Mutations in a minibinder against TusB

The target was the sulfurtransferase complex subunit TusB from Alteromonas.

Target sequence: MLINITQAKLDTRQKTLITAALLHNATTSIVFSGDGAYAHVVEQAFLAECVSKSNAESVLHVHVIKEDATARGVTLSQAVNPLDYQGFAALTSTFNQMVTF

Starting minibinder sequence: SERERIVRKLMKLFIKTVRKNLGPDEELEKEIKEDVKYDPNDPDFAENVSISLFATMVQYYPNVDLDKAFDIFEEFLEEARKRGLLPPDNQ

In silico complex, binder last:
């Protein structure tokens, strides 16, 4: 499952969906795009919990759109893998389900 | 076991709630019954089962309106708490 986060912070519903994705998918990818570039910093504690719960049977990849982070003055954390818009388009083509917040 | 009984009640309640809101769907109900996993030693087993039930529904309906899916899940959680199948919502 691919989860695209466009909001600056996550509410309870959004955290529940991310947790559900980790429980049910072999691979979960999160992309922070637009204002979501703020969220990968704001929600860093929640993301650290998700990483600690991931394992070989439930792999988590965390991405941020580089252009969106740069435009907002957001410093990328070491835990995220930056993407450009071309990389984001390619990533979406590898999943059969994408959810956008 | 008591935990197994609670899990079966959570599954039945979730199926009932989904059926009420989206109509009967034999294949979804089969997926729910076959795919539910939990660690019986986890102190949060009921919450994790509930999240797993929600995940099964969301994956089964990949184009469902997420606001509707969450409304269904929250209806289920409220009723499960009233029946003592989940702890009260605190924090």
């Amino acid at each position: 499952m691919l989860i695209n986060i466009t909001q600056a912070k996550l509410d309870t519903r959004q955290k529940t969906l991310i947790t559900a994705a980790l429980l049910h998918n072999a691979t979960t990818s999160i992309v922070f795009s637009g204002d979501g570039a703020y969220a990968h910093v704001v929600e860093q504690a929640f993301l650290a919990e998700c990483v600690s719960k991931s394992n070989a049977e439930s792999v988590l990849h965390v991405h941020v759109i580089k252009e969106d982070a740069t435009a907002r003055g957001v410093t990328l954390s070491q835990a995220v893998n930056p993407l450009d818009y071309q990389g984001f388009a390619a990533l979406t083509s590898t999943f059969n389900q994408m959810v956008t917040f | 076991s008591e935990r197994e009984r609670i899990v079966r009640k959570l599954m039945k309640l979730f199926i009932k709630t989904v059926r009420k809101n989206l109509g009967p769907d034999e294949e979804l109900e089969k997926e729910i019954k076959e795919d539910v996993k939990y660690d019986p030693n986890d102190p949060d087993f009921a919450e994790n089962v509930s999240i797993s039930l929600f995940a099964t529904m969301v994956q089964y309906y990949p184009n469902v309106d997420l606001d509707k899916a969450f409304d269904i899940f929250e209806e289920f959680l409220e009723e499960a708490r009233k029946r003592g199948l989940l702890p009260p919502d605190n924090q």

Every structure and outcome here reflects a computed prediction of the interface rather than a laboratory measurement.

The first design combined F54I in the binder's helix 3 with F70Y in helix 4, and was predicted to bind worse than the starting sequence, which remained the baseline. F54 had rested against the target's T16 and L17, and F70 against its R13 and T16. One site lost a ring and the other gained a hydroxyl, but the variant could not be placed reliably enough to show which mattered.

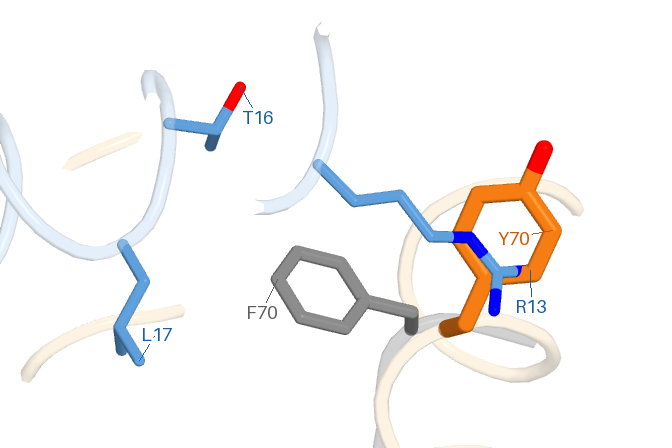
F70Y laid onto the earlier pose near target R13, T16 and L17, with the old side chain gray, the new one orange and target residues blue. Dashes in these pictures mark polar contacts in a single prediction; the text follows the consensus of the predictions, so the two can differ.

Q59N in helix 3, with F73L and E74L in helix 4, also ranked worse. Q59 had hydrogen-bonded to target N25, F73 had touched target T16, and E74 had formed a salt bridge with target R13. Asparagine has less reach than glutamine and leucine cannot pair with a charge, though the uncertain pose confirmed neither explanation.

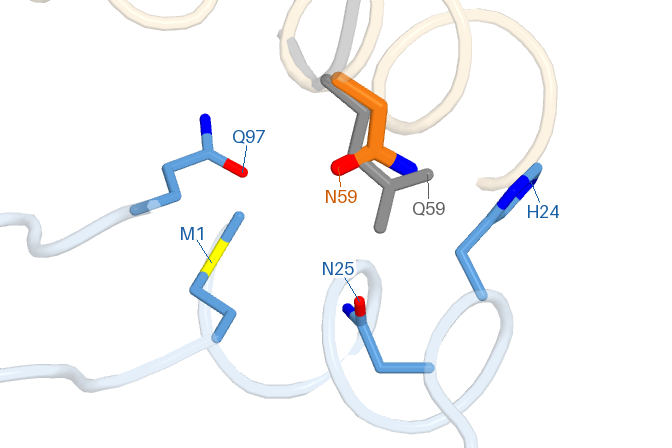
Q59N laid onto the earlier pose beside target H24 and N25.

F54L and Q59E were predicted to strengthen binding greatly and became the baseline. L54 kept the contacts with target T16 and L17 and added A20. E59 retained the hydrogen bond to target N25, formed another to H24 and touched M1, while binder F70 traded target T16 for L17. Leucine may fit this patch more closely, and a carboxylate is a good hydrogen-bond acceptor, but neither mutation was tested alone.

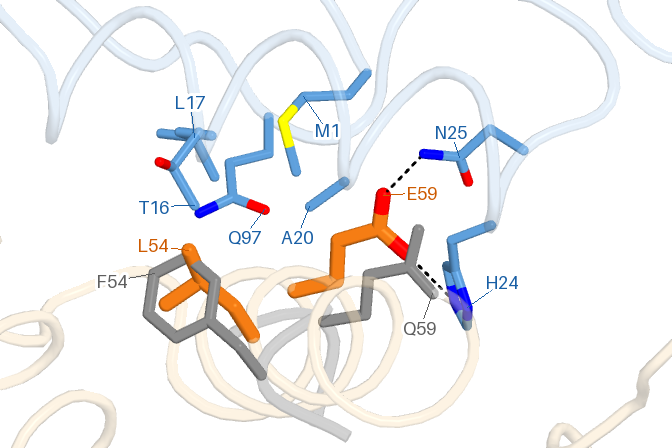
Q59E and F54L with target M1, T16, L17, A20, H24 and N25.

A design carrying A55Y, E59M and F70Y ranked far worse. Binder A55, in helix 3, had sat against target A20 and H24, where a tyrosine might be crowded, and methionine could not reproduce the hydrogen bonds of E59. No dependable complex emerged.

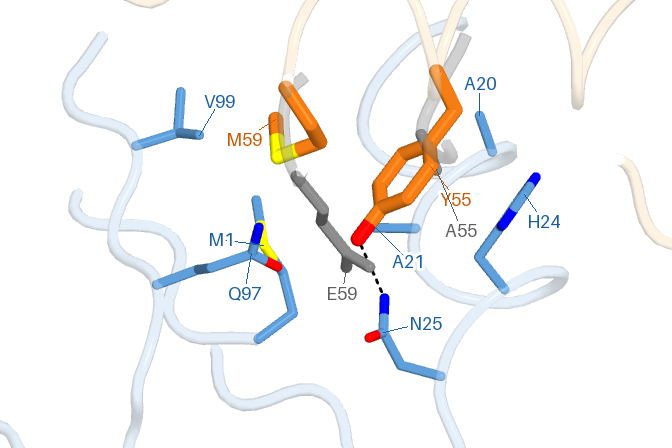
A55Y and E59M near target A20, H24 and N25.

Together, I51L, A55S and F70W were predicted to impair binding. In helix 3, L51 kept target A20 and L23 but lost T19, and S55 added a hydrogen bond to target N25. W70 touched target T16 in place of L17. Meanwhile, binder L54 lost target T16 and A20, and E59 lost its bond to H24, losses that may have outweighed the new polar contacts.

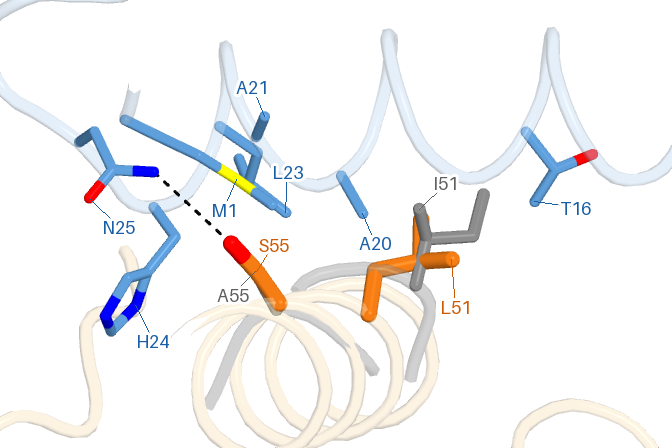
A55S and I51L with target A20, L23, H24 and N25.

F70L alone was predicted to weaken binding sharply. The phenylalanine had lain against target R13 and L17, and with leucine the binder had no well-defined placement. Hydrophobicity alone seemed insufficient here, perhaps because a flat ring suits the surface of an arginine.

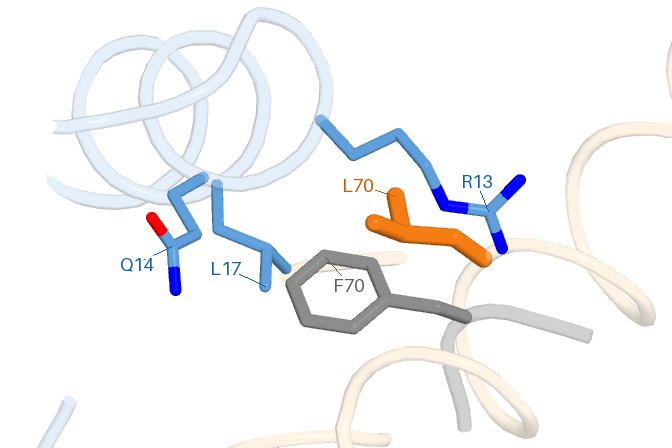
F70L beside target R13 and L17.

With A55Y, T56F and E74D, the design ranked far below the baseline. Y55 added contacts with target M1, A21 and N25, and D74 kept the salt bridge to target R13. However, F56 in helix 3 gave up threonine's hydrogen bond to target H24, binder N48 left target L23, and binder L54 lost T16 and A20. The two rings may have disturbed the seating of the helix.

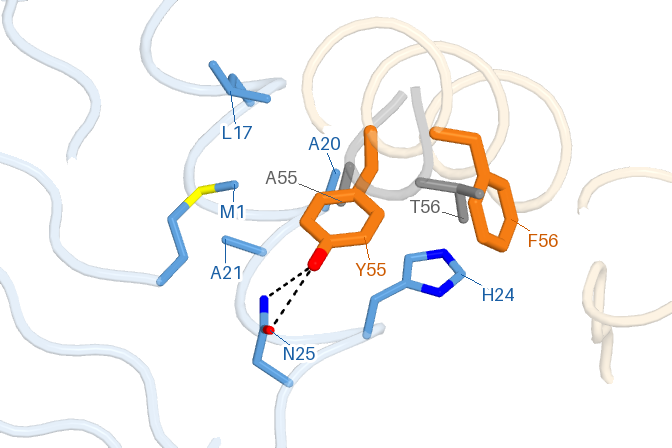
A55Y and T56F near target M1, A20, A21 and H24.

V58S, F73L and E74D were likewise predicted to bind much worse. V58, in helix 3, had touched target L17 and made a backbone hydrogen bond to target Q97. Serine offers less nonpolar surface, and the other mutations shortened side chains facing target T16 and R13. The pose was too doubtful to separate these effects.

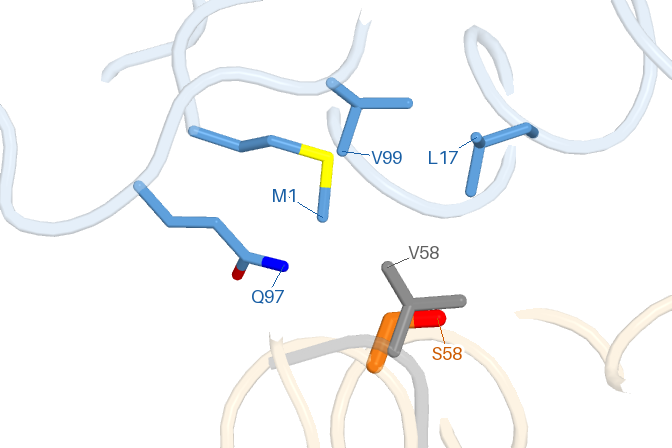
V58S laid onto the earlier pose near target L17 and Q97.

Pairing E59P with F73I gave a far worse ranking and no trustworthy pose. Proline removed the carboxylate that had bonded to target H24 and N25, and it tends to distort helices. Isoleucine replaced the ring beside target T16.

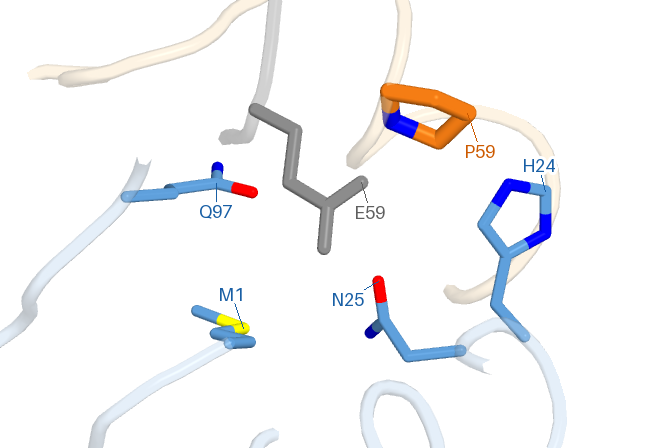
E59P with target M1, H24 and N25.

The single mutation E59K was predicted to impair binding severely, leaving the binder's placement uncertain. Lysine reverses the charge and cannot accept hydrogen bonds through its side chain, which plausibly made it a poor partner for target H24 and N25.

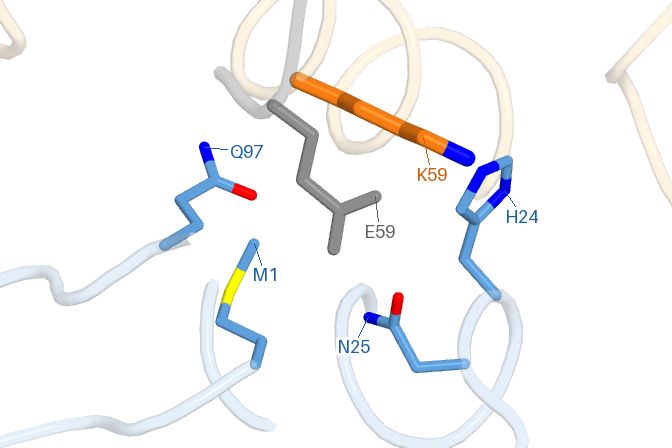
E59K facing target M1, H24 and N25.

D35L with E59R also ranked far worse. Binder D35, in helix 2, had only grazed target H24. No reliable pose was found, but arginine repeated the charge reversal that had been enough by itself to lower the ranking.

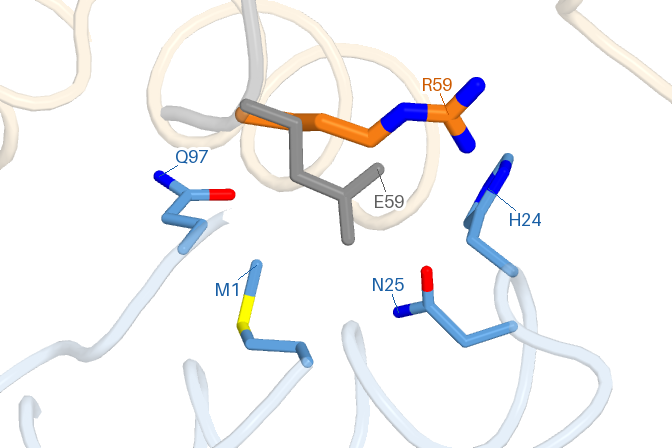
E59R near target M1, H24 and N25.

Much weaker binding was predicted for P62E with F70M. Binder P62 had met target Q97 from a loop, which glutamate could make more flexible, while methionine removed the ring against target R13 and L17. The complex was too uncertain to assign a cause.

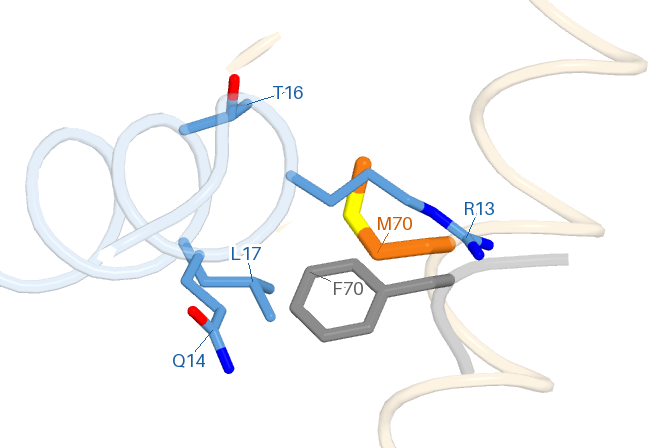
F70M beside target R13 and L17.

D35S was predicted to improve binding and was carried into the baseline. Like the aspartate, the serine made only marginal contact with target H24, so the contacts did not explain the gain. A small, uncharged polar residue may simply sit more comfortably at this edge.

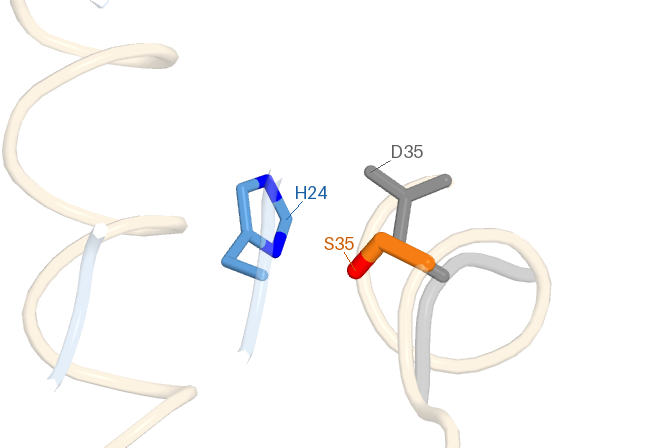
D35S next to target H24.

The helix 4 pair L66W and F73Y ranked far worse. L66 had nestled against the target's strand residues V99 and F101, whereas W66 kept F101 but exchanged V99 for R13. Y73, like F73, only brushed target T16. Despite some gains elsewhere, binder I51 lost target T19 and L23, and binder S52 also lost L23, suggesting that the added bulk shifted the binder.

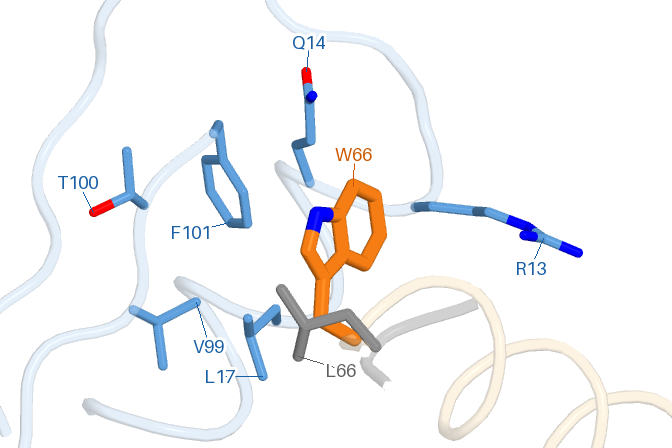
L66W with target R13, V99 and F101.

E59Y and E74Q were predicted to weaken binding greatly. They removed the carboxylate beside target H24 and N25 and the one paired with target R13. Either loss could have mattered, and there was no credible pose to inspect.

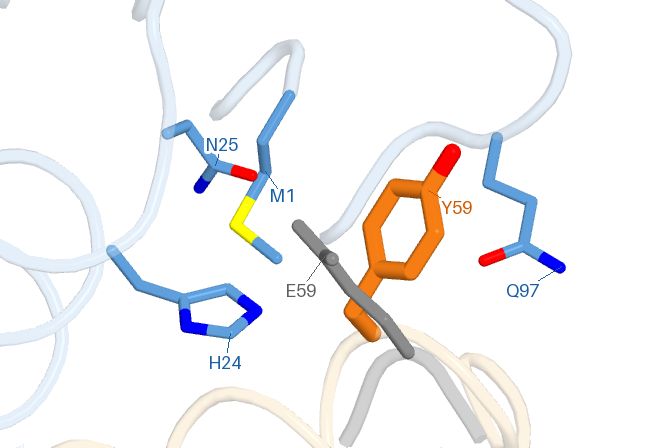
E59Y near target M1, H24 and N25.

S35I, V58I and P62A together ranked far worse, again without a settled pose. Isoleucine put a nonpolar group beside target H24 and enlarged the residue whose backbone bonded to target Q97, while alanine relaxed the adjoining binder loop. Their individual effects remained unknown.

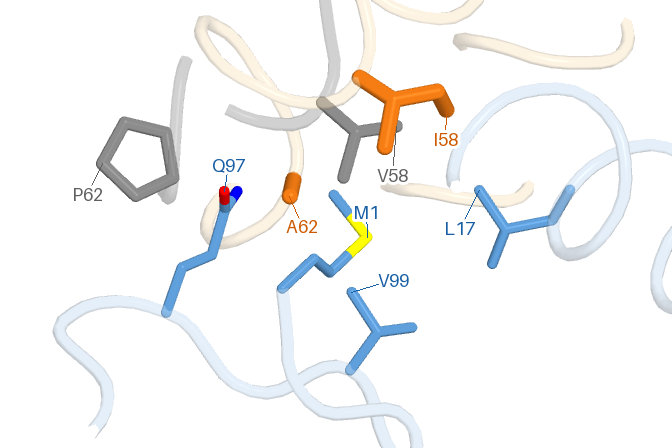
V58I and P62A near target L17 and Q97.

I51L, S52K and T56A, all in helix 3, were predicted to bind better and became the baseline. L51 again kept target A20 and L23 without T19. K52 added target H24 to serine's contact with L23, presumably through its longer chain. A56 still touched H24 but could not hydrogen-bond to it, a role that binder S35 took up. Binder V58 gained target L17 and E59 bonded to target N96, although L54 lost T16 and A20 and E59 lost M1. The gain could not be traced to one mutation.

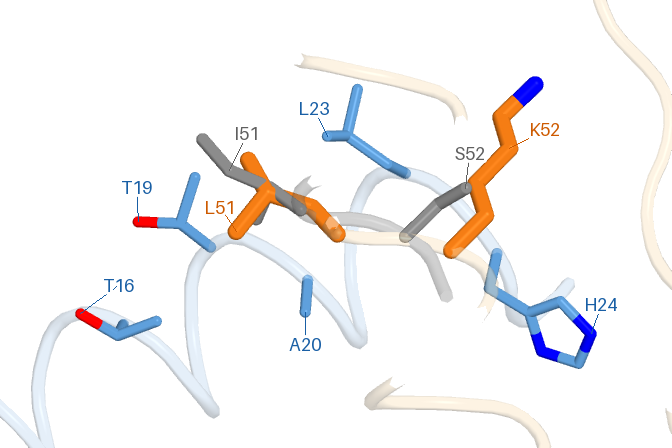
I51L and S52K with target A20, L23 and H24.

This last design was the best overall and ranked far better than the start, with a confidently predicted interface. It carried D35S, I51L, S52K, F54L, T56A and Q59E.

Final sequence: SERERIVRKLMKLFIKTVRKNLGPDEELEKEIKESVKYDPNDPDFAENVSLKLLAAMVEYYPNVDLDKAFDIFEEFLEEARKRGLLPPDNQ

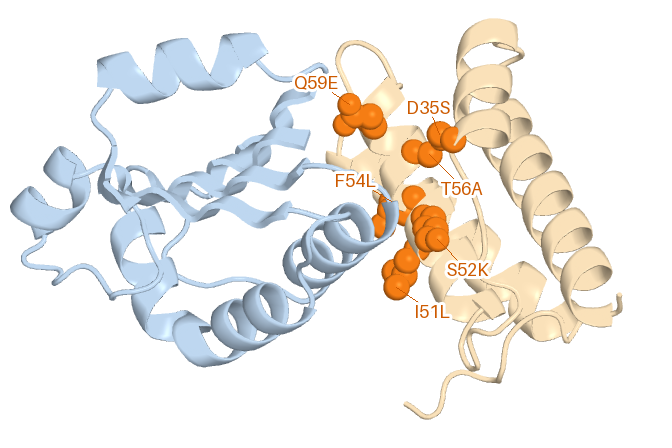
The final complex, with the target pale blue, the binder pale orange and side chains that differ from the start as orange spheres.

Against TusB, the predictions favor a binder whose helix 3 meets target L17, A20, L23 and H24 with aliphatic surfaces: leucine at 51 and 54, alanine at 55 and 56, valine at 58 and the long chain of lysine at 52. They favor serine at binder position 35, beside target H24, and glutamate at 59, whose hydrogen-bond partner in the final model was target N96. Backbone bonds from binder V58 and Y61 to target Q97 complete that region. In helix 4, the preferred arrangement has leucine at 66 against target V99 and F101, phenylalanine at 70 against target R13, T16 and L17, and acidic residues at 67, 71 and 74 around R13.

The clearest changes to avoid are lysine at 59 and leucine at 70, each unfavorable alone. Designs with larger rings at 55, 56, 66 or 70, or with replacements at 58, 62, 73 or 74, also ranked worse, although those mutations were only tested in combination.